The target was a phosphoglycolate phosphatase from Alphaproteobacteria: MRFRRTTILFDVDGTLIDSAADLQAAFNKLLTAVAHDPITREEMMPLLKGHASDLVSGAFALRGETLSKDALEKKVKLFRQYYEYPETQLTAPYAGVMETLTALREAGLRLVVCSNKPKASAVRTLTMTGLDDYFEFVAGGDSFGGTKKPEAEHVLKTLEAVGAAPEESVLVGDTDVDIEGARNAGIPHVFCSYGYSTLPLDELGVEVVIHEFSELLDVLRTLD

The starting design was a 94-residue minibinder: MRDRDRKERKGIKLFTFVLIEKRKFLEAYSKNASSEVLEKLYEKFLEVFEKNYKELLELYDSVKDDPELRESFEEYLEIMKEFKEKVEELFAER

The binder laid its first helix along the target helix running from Lys119 to Met128. Its N-terminal end reached the target's Asp132 and Asp133 and the strand carrying Phe137 and Val138, while its later turns approached the target loop from Tyr85 to Gln89. Nothing was tested at the bench: all structures and effects on binding are a model's predictions.

The first round was E8D/T16H. The binder's Glu8 had formed a salt bridge with the target's Lys119, and Thr16 had sat against target residues Arg124, Thr127 and Met128. The variant ranked far worse than the start, and the model could not place it reliably. A histidine ring may have been too bulky for the threonine's spot, or aspartate too short for the lysine.

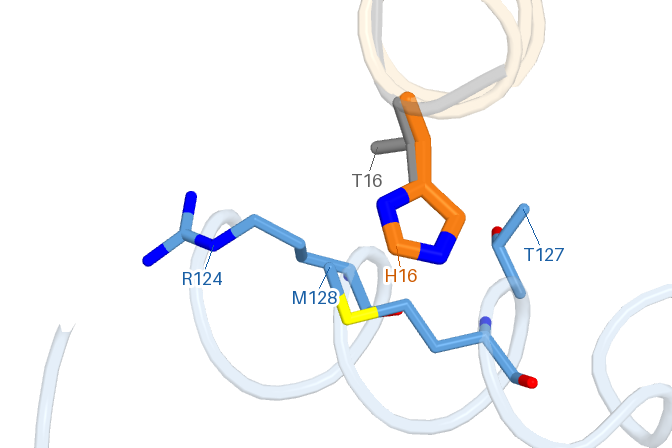
T16H, laid onto the earlier design's pose, with the old side chain gray, the new one orange and target residues Arg124, Thr127 and Met128 blue. Dashes in these pictures mark polar contacts in a single prediction; the text goes by what most predictions agree on, which may be fewer bonds.

T16D/E27Q changed the same threonine along with the binder's Glu27, which had only grazed the target's Glu87 and Thr88. Predicted affinity fell steeply. Asp16 kept the target's Arg124 but let go of Thr127 and Met128, and the binder's Ile12 and Arg23 also lost contacts. Gln27 remained peripheral, so the likelier cause was a carboxylate pressed into a partly nonpolar patch.

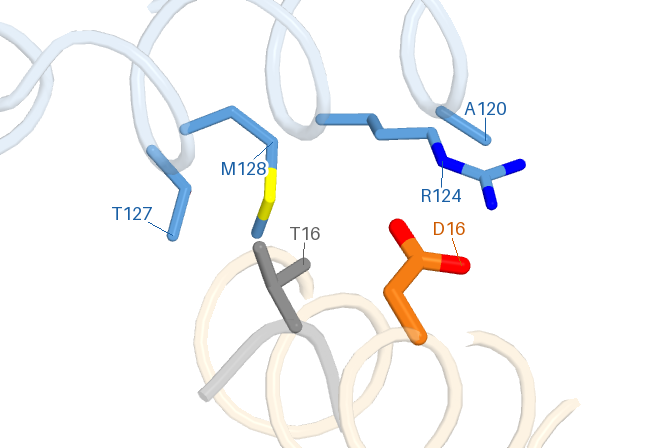
T16D with the target's Ala120, Arg124, Thr127 and Met128.

Next came K13L/I20L. The binder's Lys13 had lain across the target's Thr127 and paired with Asp132 and Asp133, while Ile20 had rested on the target's Met128. This design ranked worse. Leu20 still met the methionine, but Leu13 hardly reached the threonine and had no charge to offer the aspartates, which probably explained the loss.

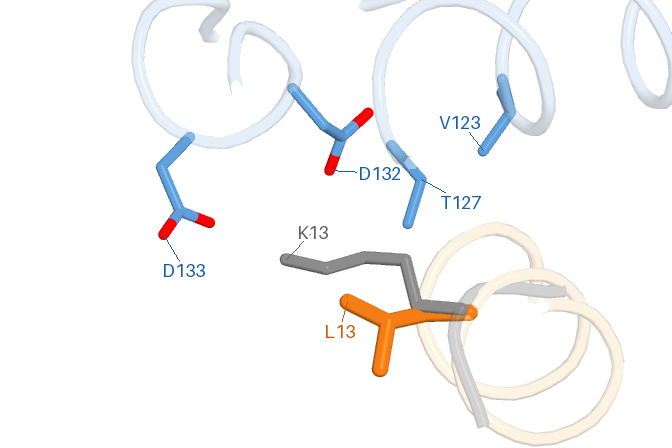
K13L with the target's Val123, Thr127, Asp132 and Asp133.

R9K/K13F paired another mutation of that lysine with one at the binder's Arg9. The arginine had packed against the target's Val123 and Val138, formed a salt bridge with Asp132, and hydrogen-bonded to the backbone of Asp132 and Phe135. Predicted affinity fell. Lys9 retained only the salt bridge, presumably because an amine cannot reproduce a guanidinium's spread of hydrogen bonds. Phe13 lay against the target's Val123, Thr127 and Asp132 but gave up the charge pairing.

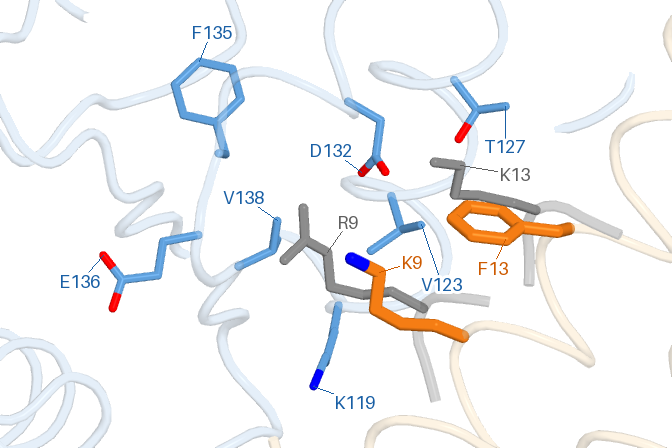
R9K/K13F with target residues including Val123, Thr127, Asp132 and Phe135.

In R2N/E27R, the lightly engaged Glu27 was replaced together with the binder's Arg2, which had touched the target's Val162 and paired with Glu136 while sitting near the like-charged Arg110. The ranking hardly moved. Asn2 just brushed the target's Phe137, and Arg27 hydrogen-bonded to the backbone of the target's Glu87. Perhaps the attraction and repulsion around Arg2 had roughly cancelled.

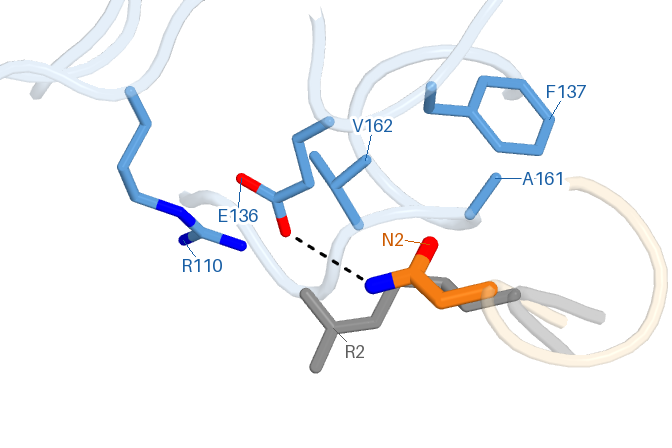
R2N with the target's Arg110, Glu136, Phe137, Ala161 and Val162.

E8L/R9S replaced the binder glutamate that paired with the target's Lys119 and the arginine that reached Asp132 and Phe135. The result ranked worse. Leu8 still leaned on the lysine, without a salt bridge, and Ser9 was too short for the arginine's network. Either loss could have been responsible, and the starting design remained the running best.

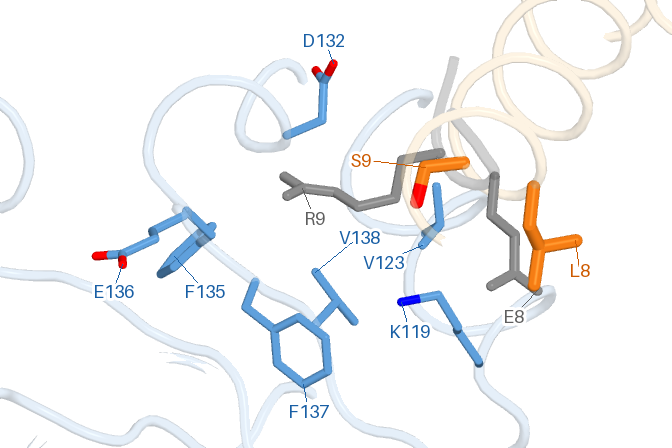
E8L/R9S with target residues including Lys119, Val123, Asp132 and Phe135.

The seventh round, T16I/R23H, changed the binder's Thr16, on the target helix, and Arg23, which had touched the target's Pro86 and hydrogen-bonded to Gln89. Predicted affinity dropped. Ile16 kept all the threonine's neighbours, and His23 exchanged the arginine's contacts for a hydrogen bond to the target's Pro86 backbone. Extra bulk at 16, the missing hydroxyl or a looser hold on the loop could each have mattered.

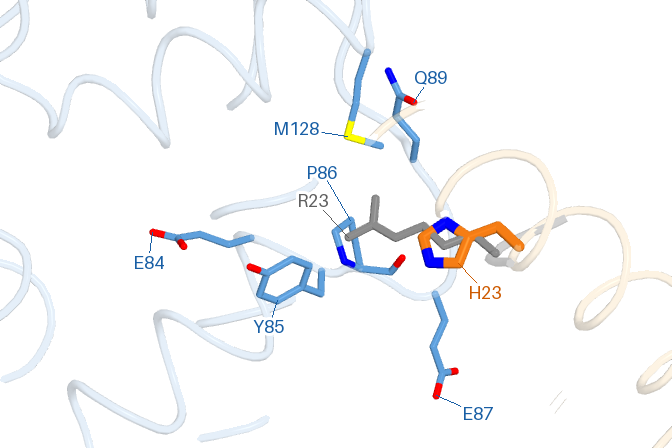
R23H with target residues including Pro86, Glu87 and Gln89.

F15Q/K22R altered binder residues Phe15 and Lys22, neither of which had been in steady contact with the target. The variant ranked better and became the running best. Gln15 packed against the target's Tyr85 and hydrogen-bonded to Arg124, while Arg22 formed a salt bridge with the target's Glu87. The binder's Leu26 and Phe83 also settled onto Glu87 and Tyr85, respectively. Complementary polar groups seemed to have extended the interface along the loop, though neither mutation was tried alone.

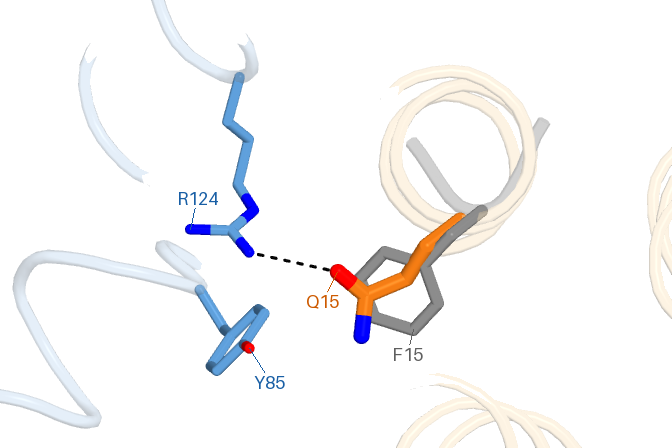
F15Q with the target's Tyr85 and Arg124.

On that background came D5Y/K86Q. The binder's Asp5 had paired with the target's Lys119 and touched Phe137, whereas Lys86, in the binder's third helix, had no lasting contact. Predicted affinity was essentially unchanged. Tyr5 kept Phe137 and traded the salt bridge for a hydrogen bond to the target's Val138 backbone, and Gln86 hydrogen-bonded to the target's Glu87. Gains and losses apparently balanced.

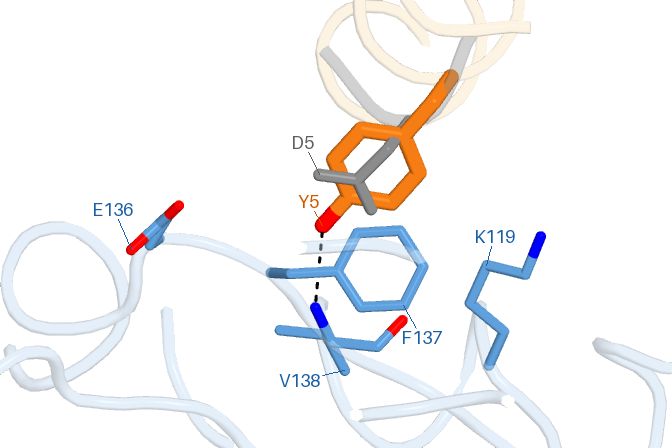
D5Y with the target's Lys119, Glu136, Phe137 and Val138.

R2M/D5Y took away the binder's charge pairs with the target's Glu136 and Lys119 at those positions. It ranked about level with the running best. Met2 and Tyr5 both packed on the target's Phe137, while the binder's Met1 lost its hold there and on Ala161. The N-terminal end seemed able to exchange one set of contacts for another at little cost.

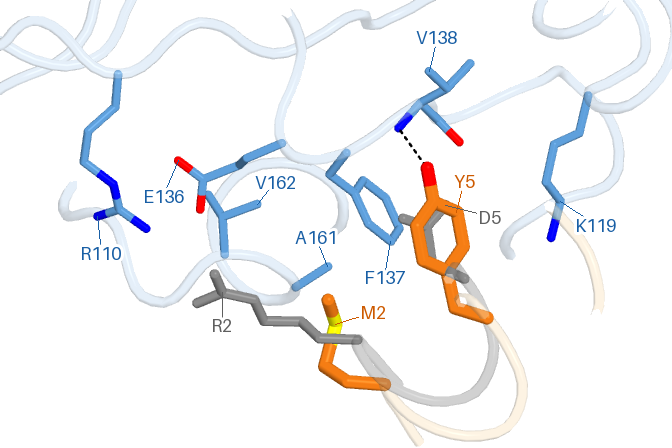
R2M/D5Y with target residues including Lys119, Glu136, Phe137 and Val138.

K31E/Y60R involved the binder's Lys31, in the first helix, and Tyr60, in the second, both without a steady target partner. Predicted affinity held where it was. The replacements found no partner either, so their charges probably had little to act on.

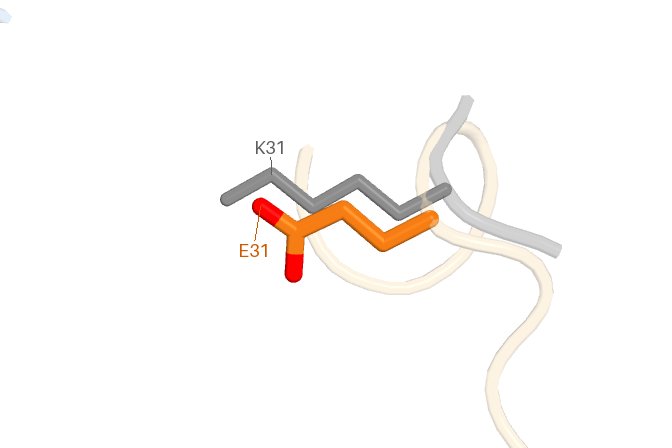
K31E, with no target residue near enough to be drawn.

With D5E/E27I, the binder's Asp5, beside the target's Lys119 and Phe137, was lengthened, and Glu27, now resting on the target's Thr88, was made nonpolar. Neither design clearly outranked the other. Glu5 preserved the aspartate's contacts and added a hydrogen bond to the target's Val138 backbone, but Ile27 only skimmed the loop and the binder's Arg2 lost its salt bridge. Both positions appeared tolerant.

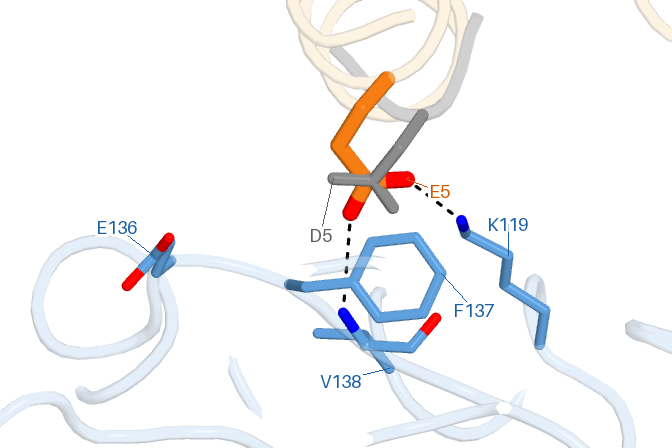
D5E with the target's Lys119, Glu136, Phe137 and Val138.

I20V/R23V shortened the binder's Ile20, on the target's Met128, and Arg23, which in the running best lay along the target's Glu87, Thr88 and Gln89 and hydrogen-bonded to the last. The ranking stayed much the same. Val20 still reached the methionine, and Val23 covered the same loop residues without the hydrogen bond. That suggested position 23 could manage without a charge.

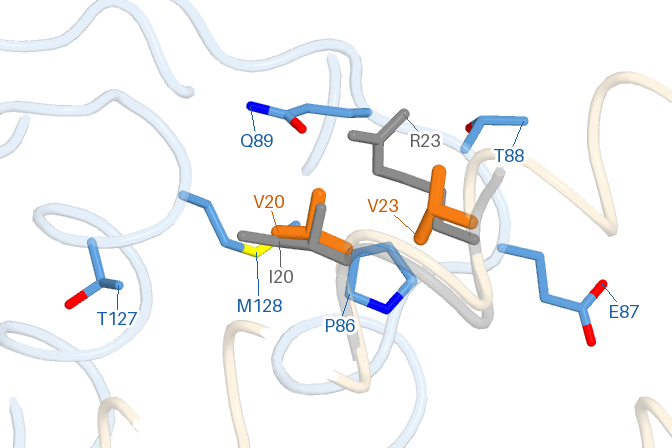
I20V/R23V with target residues including Glu87, Thr88, Gln89 and Met128.

The following round was T16V/L26T. The binder's Thr16 had been touching the target's Arg124 and Thr127, and Leu26 the target's Glu87. Predicted affinity declined. Val16 kept those neighbours and reached Met128, yet the binder's Phe17 and Ile20 came away from the target helix, and Thr26 scarcely met the loop. Valine is about threonine's size, so the missing hydroxyl or the shorter residue at 26 was a likelier cause than crowding.

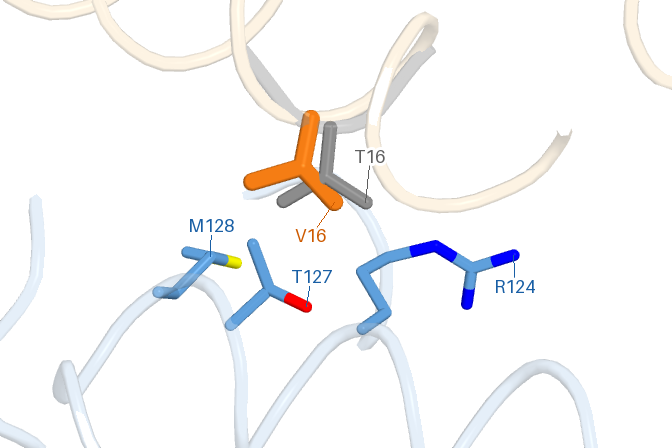
T16V with the target's Arg124, Thr127 and Met128.

E8S/R23S put serines in place of the binder's Glu8, partner of the target's Lys119, and Arg23, on the target loop. The pair ranked worse. Ser8 lost the salt bridge, and Ser23 hydrogen-bonded to the target's Pro86 backbone and Gln89 but covered less of the loop. The binder's Gln15 and Leu19 slipped off the target's Arg124, and Phe83 off Tyr85. New contacts from the binder's Glu68 and Glu75 hinted at a shifted pose that did not make up the loss.

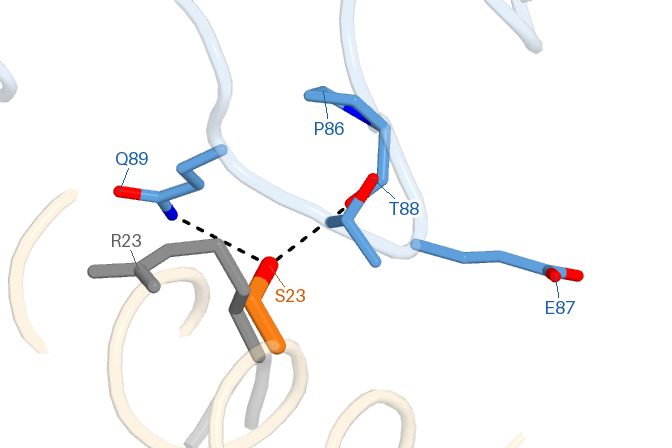
R23S with the target's Pro86, Glu87, Thr88 and Gln89.

D5Y/R23I again replaced the binder's Asp5, paired with the target's Lys119, and Arg23, hydrogen-bonded to the target's Gln89. Predicted affinity fell sharply, and no trustworthy binding pose emerged. There were thus no contacts to explain the result, and D5Y had been tolerated with other partners.

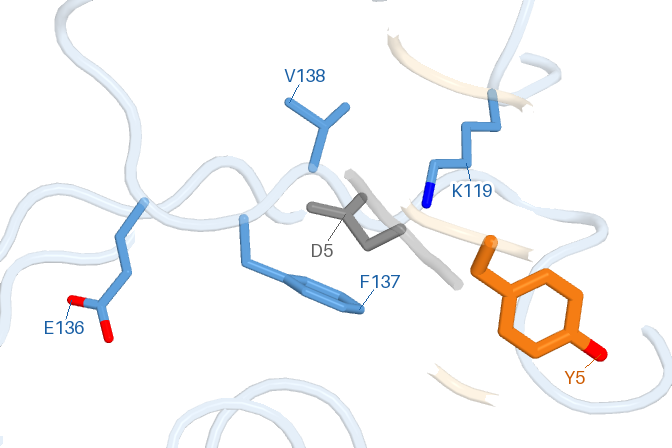
D5Y, laid onto the earlier design's pose, with the target's Lys119, Glu136, Phe137 and Val138.

I20M/R23I combined the same mutation of the loop-bound arginine with one at the binder's Ile20, next to the target's Met128. Predicted affinity rose, and this became the running best. Met20 stayed on Met128, which the binder's Thr16 now touched too. Ile23 packed against the target's Pro86, Glu87 and Thr88, and the binder's Glu27 hydrogen-bonded to the target's Gln89 backbone. A flexible methionine and a branched nonpolar residue may have fitted this surface more closely together. Given the previous round, R23I evidently depended on its context.

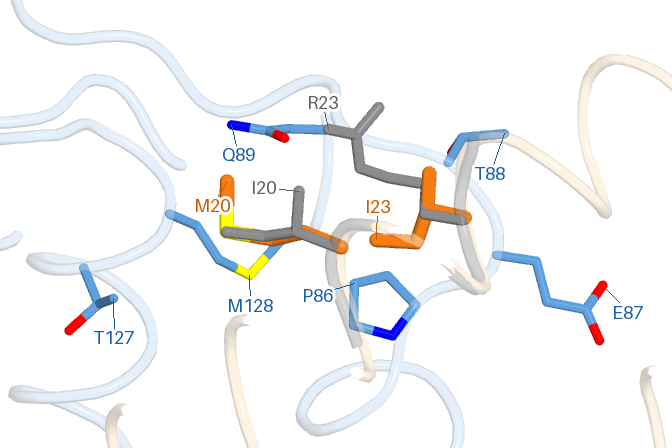
I20M/R23I with target residues including Pro86, Glu87, Thr88 and Met128.

That design was the best overall. It carried F15Q/I20M/K22R/R23I, had a confidently predicted interface and ranked far better than the start: MRDRDRKERKGIKLQTFVLMERIKFLEAYSKNASSEVLEKLYEKFLEVFEKNYKELLELYDSVKDDPELRESFEEYLEIMKEFKEKVEELFAER

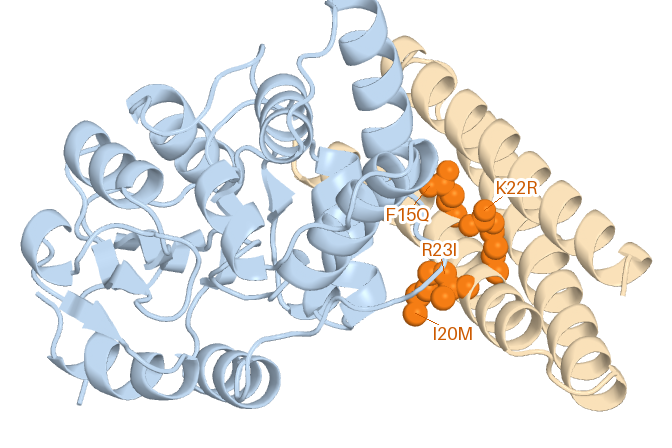
The final complex, with the target pale blue, the binder pale orange and side chains that differ from the start as orange spheres.

The predictions favored a binder helix with charges matched to this target: Glu8 for the target's Lys119, Arg9 for Asp132 and the nearby backbone, and Lys13 for Asp132 and Asp133. Against the target helix they favored nonpolar Ile12 and Phe17, which were never varied, and the small, polar Thr16. Every variant that changed binder position 8, 9, 13 or 16 ranked worse, although mutations always came in pairs and individual blame remained an inference.

Further along, the preferred binder had Gln15 between the target's Tyr85 and Arg124, Met20 on Met128, and Ile23 and Leu26 against the loop around Glu87. The binder's Leu19, Ile79 and Phe83 gathered around the target's Tyr85. Arg22 arrived with an improvement, but its salt bridge was not among the final contacts. Binder positions 2, 5 and 27 were generally more forgiving. The predictions argued against shortening or neutralizing the charged residues at 8, 9 and 13, putting charge or bulk at 16, using small polar residues at 23 or 26, and combining Tyr5 with Ile23.